The target is a protein containing an IrrE N-terminal-like domain, and the sequence used here may be just one domain of it.

Target sequence: MRKIISSTELTLAQKNLSNHVLLEASNIASRVGFDWRPTDDAPNTYKALKTAFEVSTRTKAPLPVSNENSSRVVFINEEGNYAYRFLHDMGHVEMGLGFNSPDEFELARRLMCRLERAGYGPETLEWQLYQADAIGQVMHYAITKSYVGDQLQFALDCAYHGLDCGIFLEIERQR

The binder is a 63-residue minibinder that starts as: MFRRYGDEETRRAIMREIMSIIENIDSLEDKLILGIILIYIDTGMANDEEVDEALRYARSVAK

Co-folded model of the target and the binder:
Amino acid sequence: MRKIISSTELTLAQKNLSNHVLLEASNIASRVGFDWRPTDDAPNTYKALKTAFEVSTRTKAPLPVSNENSSRVVFINEEGNYAYRFLHDMGHVEMGLGFNSPDEFELARRLMCRLERAGYGPETLEWQLYQADAIGQVMHYAITKSYVGDQLQFALDCAYHGLDCGIFLEIERQR
Amino acid sequence: MFRRYGDEETRRAIMREIMSIIENIDSLEDKLILGIILIYIDTGMANDEEVDEALRYARSVAK
């Protein structure tokens, strides 16, 4: 069992993750010529996302991204979370990865590889939180057909106890 | 994962197969077992024999 994660350690990890995903999302936005806009009415199917992507590509209007579940996240603030959603949604459309669980896991693994290349390995809190958010949520959904409720609590459970135990704790919490 | 299962493409294909099986079976117990196996493979903790056994198990429950 690891030591208690202090609020200072958590805040730093959330800031570093936010900086990472903001940089990644901004690089994509520079390349494609449009950025993102948080909305209640974001695409929630692969077909709808692909249509929104085609509109943004043609018009340079921002890609709509979901603003849901943005208050208790692994990122320091909502802006980091919205940048992550842009990064993630663009990964879907540019790699041709659908919303099925094998494709979601593939995308999550690729996002983890990029964080690792940025210098955050398995020993870092940043990596452990991101693994929970990117891979852990996909696995939880594949197993239970339900989404994680409190994303930050789930990620902390995973950082404290490992991904498997974090998933078990979330399942028990939702009973 | 030192020999057959050490390279990224091979690991990716195996993990895609296991995730596909998890998505398509009904047994929560089997899904949880496969999920634990997937974590073990993804983190590099499984040797070739363990991955072979995991794949055999996964394919047996996919029916």
């Amino acid at each position: 069992m690891r030591k208690i994660i202090s609020s200072t350690e958590l805040t730093l990890a959330q800031k570093n993750l936010s900086n990472h995903v903001l940089l990644e999302a901004s690089n994509i936005a520079s390349r494609v010529g449009f950025d993102w806009r948080p909305t209640d009415d974001a695409p929630n199917t692969y077909k709808a996302l692909k249509t929104a992507f085609e509109v943004s590509t043609r018009t340079k209007a921002p890609l709509p991204v979901s603003n849901e579940n943005s208050s208790r996240v692994v990122f320091i603030n909502e802006e980091g979370n919205y940048a992550y959603r842009f990064l993630h949604d663009m990964g879907h459309v540019e790699m041709g990865l659908g919303f099925n669980s094998p494709d979601e896991f593939e995308l999550a693994r690729r996002l983890m590889c990029r964080l690792e290349r940025a210098g955050y390995g398995p020993e870092t809190l940043e990596w452990q939180l991101y693994q929970a958010d990117a891979i852990g949520q996909v696995m939880h959904y594949a197993i239970t057909k339900s989404y994680v409720g409190d994303q930050l609590q789930f990620a902390l459970d995973c950082a404290y106890h490992g991904l498997d135990c974090g998933i078990f704790l979330e399942i028990e919490r939702q009973r | 994962m030192f020999r057959r299962y050490g390279d990224e493409e091979t690991r990716r294909a195996i993990m895609r197969e296991i995730m596909s099986i998890i998505e398509n079976i009904d047994s929560l117990e089997d899904k949880l077992i496969l999920g634990i196996i997937l974590i073990y493979i993804d983190t590099g903790m499984a040797n070739d024999e363990e991955v072979d056994e995991a794949l055999r198990y996964a394919r047996s429950v996919a029916k």

The site is mostly helical, with nonpolar residues such as Phe105, Met139, Ile143 and Phe168 alongside charged ones such as Glu106, Arg109 and Asp164. Helices 1 and 2 of the binder face it. Below, every residue numbered above 63 belongs to the target, and the rest to the binder. All structures and outcomes here are computed predictions, not measurements.

## Design 1

Met15→Tyr replaces a helix 1 methionine that rests against the target's Phe105. The change seems to help predicted binding, and this design becomes the current lead. Tyr15 keeps Phe105 and also reaches Arg109, probably because a broad aromatic ring suits both a neighboring ring and arginine's flat, charged end.

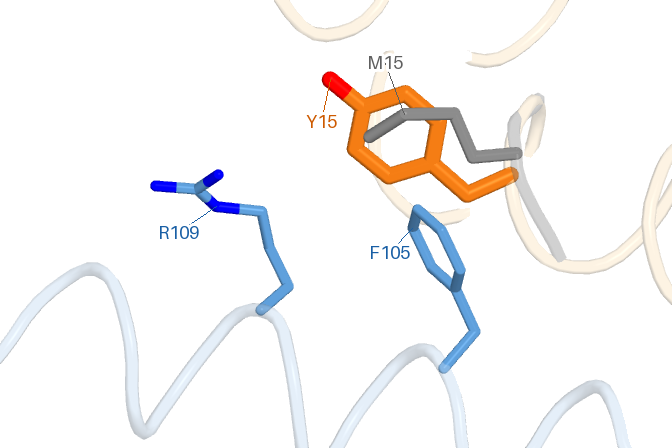
Met15→Tyr beside Phe105 and Arg109, with the old side chain gray, the new one orange and target residues blue. Here and below, any dashes link polar atoms that lie close in one sampled model; the description keeps to bonds found in a majority of the models.

## Design 2

Glu23→Arg, in helix 1, replaces a hydrogen-bond partner of Ser101, while Asp42→Ser, in helix 2, removes a salt bridge to Arg109. The pair presumably makes the modelled binder far inferior to the current lead. No reliable binding mode emerges. Losing both acids may be costly, but their effects cannot be separated.

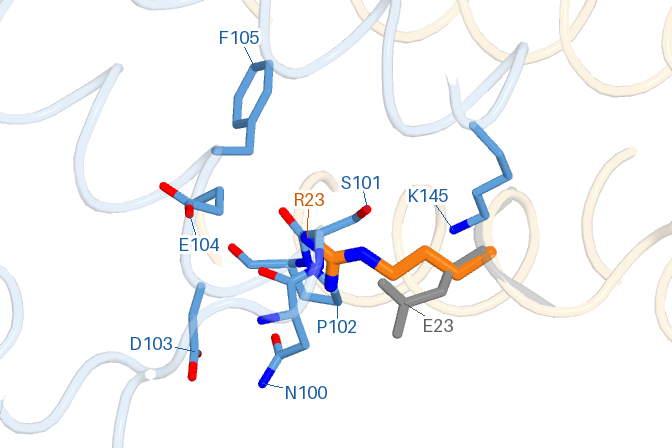
Glu23→Arg overlaid on the lead's pose, near Ser101, Pro102 and Lys145.

## Design 3

Gly35→Ala and Thr43→Glu alter helix 2 residues that only graze Met139 and Gln131, respectively. Together they improve predicted affinity, and both are carried forward. Glu43 hydrogen-bonds to Gln131, and Ala35 brushes Met139 and Ile143. The new bond could be responsible, as could alanine's greater preference for helices.

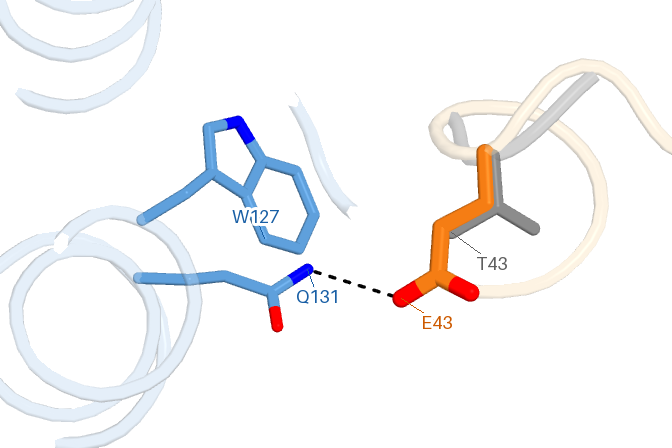
Thr43→Glu with Trp127 and Gln131.

## Design 4

Ala35→Leu enlarges the residue near Met139 and Ile143, and Ile36→Glu puts a charge where isoleucine meets Phe168. This binder is predicted to underperform the current lead by a wide margin. Leu35 contacts Met139, Ile143 and Ile167, but Glu36 sits close to Asp164, and Glu43 loses its bond to Gln131. Repulsion between the acids is plausible, as is crowding by leucine.

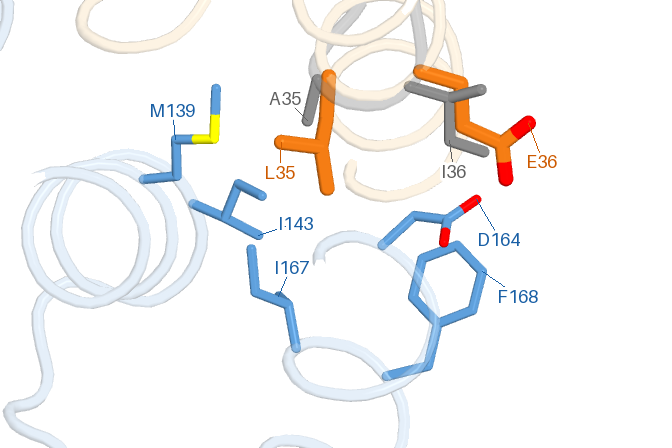
Ala35→Leu and Ile36→Glu among Met139, Ile143, Asp164 and Phe168.

## Design 5

Glu23→Leu and Glu43→Val replace the acids that hydrogen-bond to Ser101's backbone and to Gln131. The variant's predicted affinity decreases sharply. Leu23 touches Ser101, Pro102 and Ala142, and Val43 touches Trp127, while Lys31 and Leu32 lose contacts. The added nonpolar contact apparently cannot make up for the lost interactions.

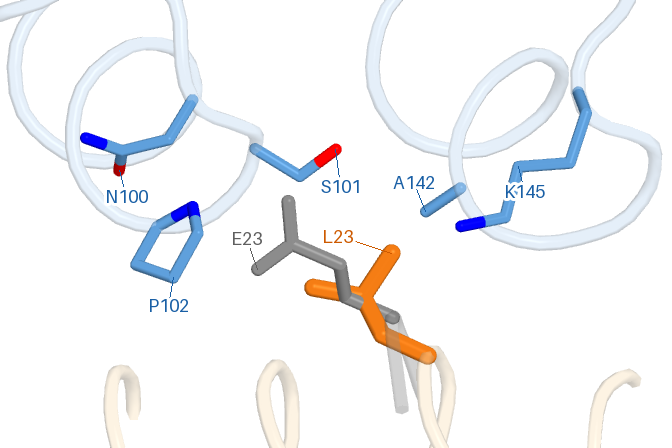
Glu23→Leu near Ser101, Pro102 and Ala142.

## Design 6

Lys31→Val shortens a helix 2 residue that lies against Ile143 and hydrogen-bonds to Ala142's backbone. The change seems to hurt predicted binding badly. Val31 still touches Ile143 but cannot donate a side-chain hydrogen bond, suggesting that lysine's reach and charged tip matter here.

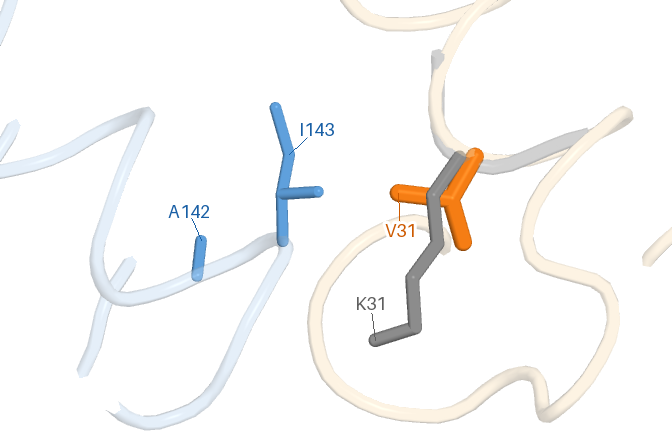
Lys31→Val beside Ala142 and Ile143.

## Design 7

Leu32→Lys changes a helix 2 contact with Ile143 and Phe168, and Asp42→Ala removes the salt bridge to Arg109. The pair presumably makes the modelled binder superior, and it becomes the current lead.

Lys32 keeps Phe168 and gains a salt bridge to Glu172, a good fit for a hydrocarbon stem with a charged end. Ala42 nestles against Arg109 and hydrogen-bonds to it through the backbone, while the binder's Glu8 takes over the salt bridge. Either mutation could drive the gain. In this lead, Lys31 bonds to Ile143's backbone and Glu23 pairs with Lys145.

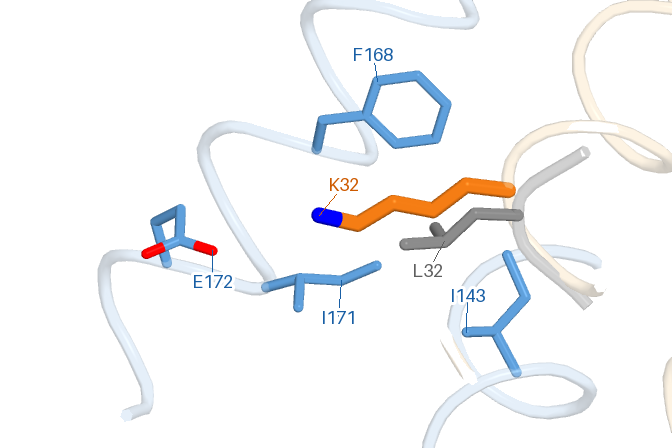
Leu32→Lys with Ile143, Phe168 and Glu172.

## Design 8

Glu23→Lys reverses the charge facing Ser101 and Lys145, and Lys31→Arg lengthens the residue bonded to Ile143. Together they severely compromise predicted affinity. Arg31 retains lysine's contacts, whereas Lys23 loses both polar interactions and only skims Lys145. This points toward the charge reversal, although arginine may also fit poorly.

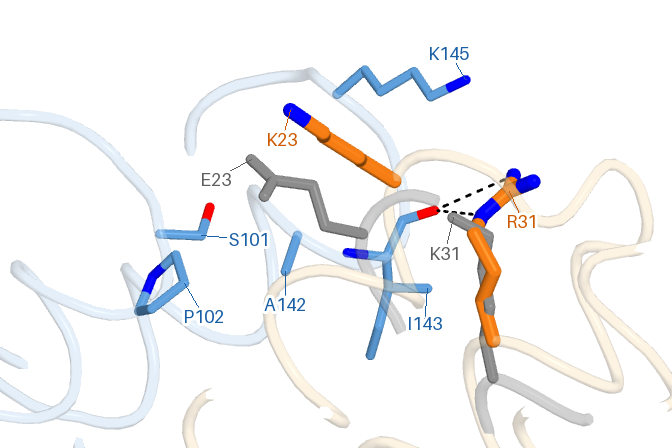
Lys31→Arg and Glu23→Lys near Ser101, Ile143 and Lys145.

## Design 9

Ile22→Val trims a helix 1 contact with Ala142 and Ile143, and Leu38→Met changes a helix 2 contact with Phe105 and Met139. This binder is expected to underperform the current lead. Val22 loses Ile143, Met38 loses Met139, and the salt bridges of Glu23 and Lys32 disappear. Looser nonpolar packing is a likely cause.

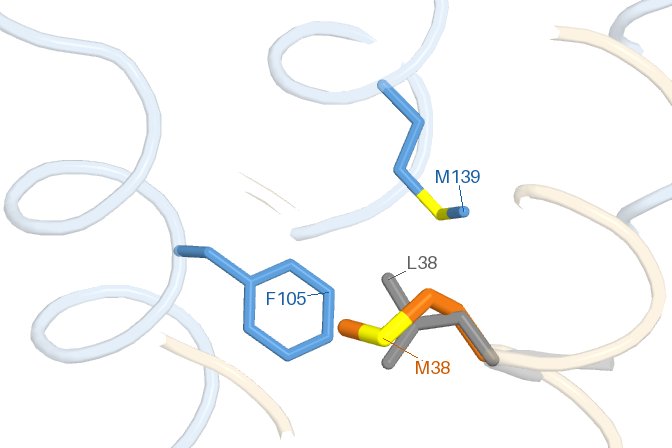
Leu38→Met with Phe105 and Met139.

## Design 10

Ala35→Glu places an acid by Met139 and Ile143, and Glu43→Tyr replaces the residue touching Trp127 and bonding to Gln131. The variant's predicted affinity falls steeply. The model finds no convincing placement for it. Burying a charge and disturbing the Gln131 bond are both possible causes.

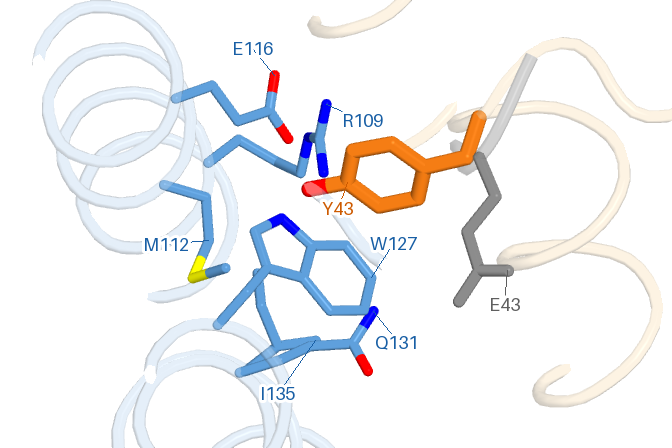
Glu43→Tyr overlaid on the lead's pose, near Trp127 and Gln131.

## Design 11

Arg16→Ile replaces a helix 1 residue that touches Pro102 and forms salt bridges with Asp103 and Glu106, while Lys31→Tyr replaces the partner of Ile143. The changes seem very harmful to predicted binding. The complex cannot be modelled with confidence, perhaps because both helices give up a charged anchor.

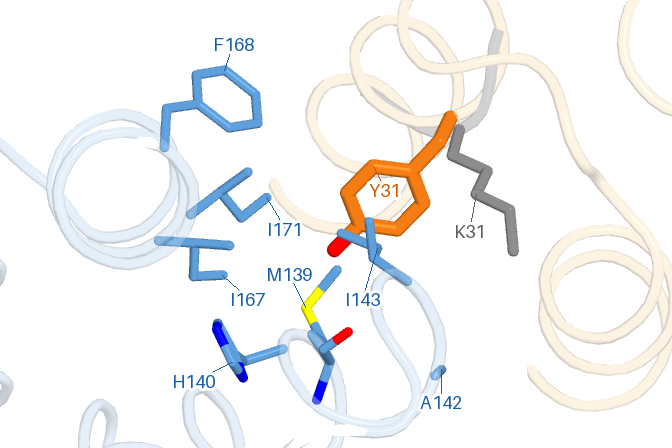
Lys31→Tyr overlaid on the lead's pose, near Ala142, Ile143 and Phe168.

## Design 12

Lys31→Val and Lys32→Trp replace the lysines engaging Ile143 and, next door, Phe168 and Glu172. They presumably leave the modelled binder far inferior to the current lead. Its position on the target is uncertain. Val31 was already damaging alone, so little can be inferred about tryptophan.

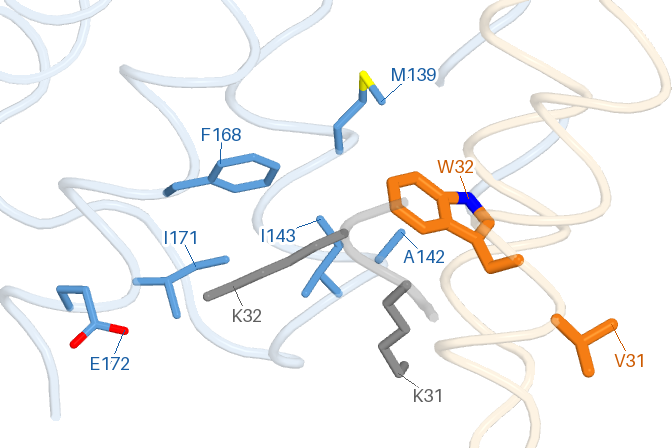
Lys32→Trp and Lys31→Val overlaid on the lead's pose, near Ile143, Phe168 and Glu172.

## Design 13

Arg16→His alters the partner of Pro102, Asp103 and Glu106, and Lys32→Tyr that of Phe168 and Glu172. Together they compromise predicted affinity. His16 keeps only Pro102, while Tyr32 lies against Ile167 and Phe168 and bonds to Asp164's backbone. These contacts apparently do not repay the salt bridges lost at both positions.

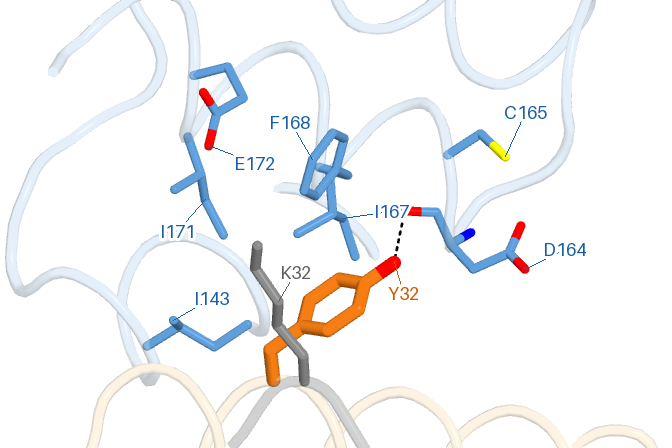
Lys32→Tyr among Asp164, Ile167, Phe168 and Glu172.

## Design 14

Ser20→Thr adds a methyl group to a helix 1 residue in marginal contact with Pro102. This binder is predicted to perform like the current lead, which stays unchanged. Thr20 is just as peripheral, probably leaving the methyl little to touch.

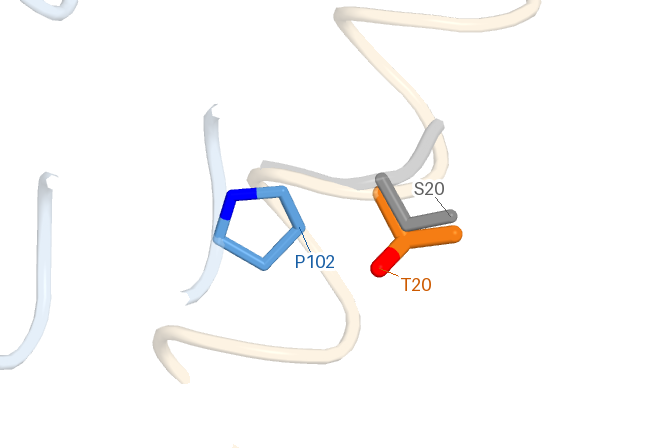
Ser20→Thr near Pro102.

## Design 15

Lys31→Ile puts a branched, nonpolar residue where lysine contacts Ile143 and bonds to its backbone. The variant's predicted affinity drops greatly, and no dependable complex emerges. As with valine, hydrophobicity seems a poor substitute for a long, flexible, charged side chain.

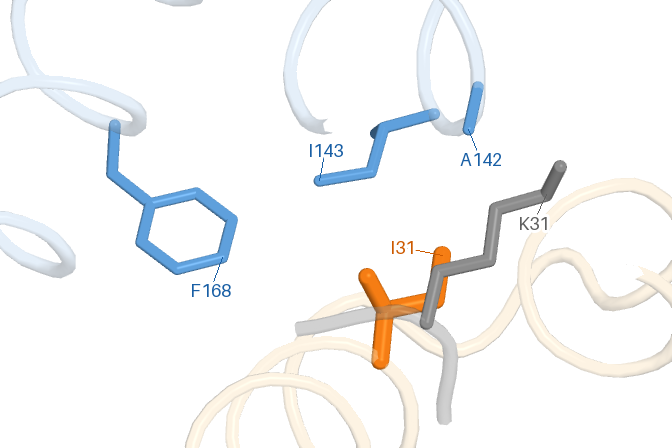
Lys31→Ile with Ala142, Ile143 and Phe168.

## Design 16

Ser20→Asp introduces a charge at the glancing contact with Pro102. The change seems to do essentially nothing to predicted binding and is not kept. Asp20 remains peripheral. Lys31 loses its hydrogen bond here without evident cost, so that bond alone may not explain the preference for lysine.

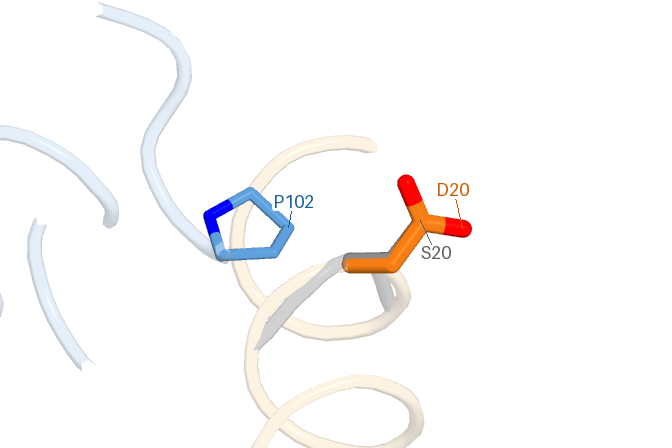
Ser20→Asp near Pro102.

## Design 17

Met19→Val shortens a helix 1 residue spanning Ser101, Pro102 and Phe105, and Lys31→Gln neutralizes the partner of Ile143. The pair presumably makes the modelled binder much inferior to the current lead. Neither new residue holds a consistent contact, and Glu8 lets go of Arg109 and Cys113. Either mutation might have loosened the interface.

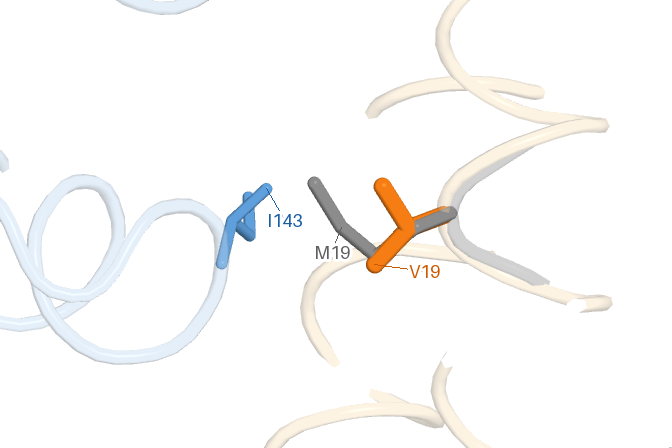
Met19→Val, with the earlier binder overlaid on the new pose and the target's Ile143 drawn.

## Design 18

Ser20→His and Ala35→His enlarge small residues that lightly touch Pro102 and the Met139–Ile143 surface, respectively. Together they greatly compromise predicted affinity, leaving no trustworthy binding mode. Because position 20 tolerated other substitutions, crowding at 35 is the likelier explanation, though histidine was not tried alone at either.

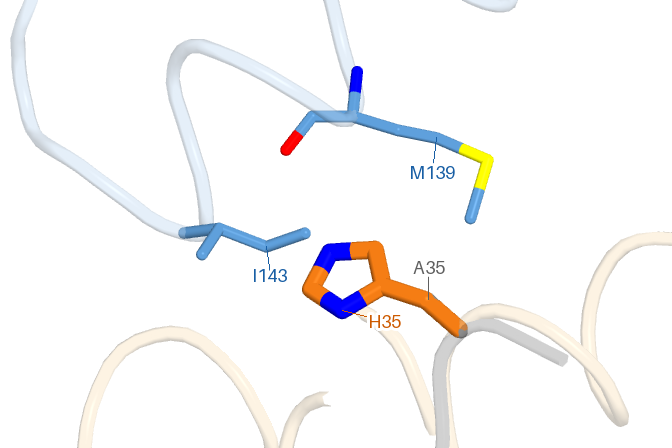
Ala35→His overlaid on the lead's pose, beside Met139 and Ile143.

## Design 19

Ile22→Met unbranches the residue that meets Ala142 and Ile143. This binder is expected to perform like the current lead, which is retained. Met22 loses Ala142 but keeps Ile143, suggesting some freedom of shape provided the side chain reaches that isoleucine.

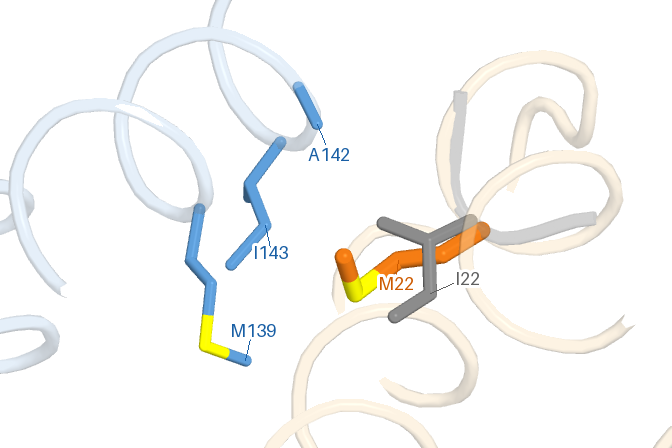
Ile22→Met near Met139, Ala142 and Ile143.

## What the target favors

Design 7 is the best overall and is predicted to bind far better than the starting binder. It carries Met15→Tyr, Leu32→Lys, Gly35→Ala, Asp42→Ala and Thr43→Glu.

Final sequence: MFRRYGDEETRRAIYREIMSIIENIDSLEDKKILAIILIYIAEGMANDEEVDEALRYARSVAK

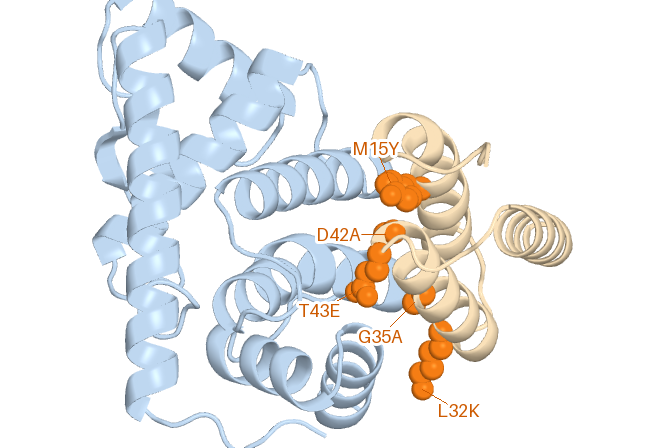
The final complex, with the target pale blue, the binder pale orange and side chains that differ from the start as orange spheres.

The predictions favor a nonpolar center. The binder's Tyr15, Met19 and Leu38 cover the target's Phe105, with the aromatic ring also reaching Arg109. Isoleucine or methionine at 22 meets Ile143, while Ile36 and Ile39 cover Phe168 and Met139, respectively. Alanine suits positions 35 and 42, and position 20 accepts serine, threonine or aspartate.

Around this center, they favor matched polar partners: Glu8 for Arg109, Arg16 for Asp103 and Glu106, Glu23 for Ser101 and Lys145, Lys31 for Ile143 and its backbone, Lys32 for Glu172, and Glu43 for Gln131.

The clearest thing to avoid is a branched nonpolar residue at 31, which is costly on its own. Paired mutations also argue, less decisively, against replacing Arg16 or Glu23, enlarging Ala35, placing an acid at 36 beside Asp164, or shortening the nonpolar side chains at 19 and 22.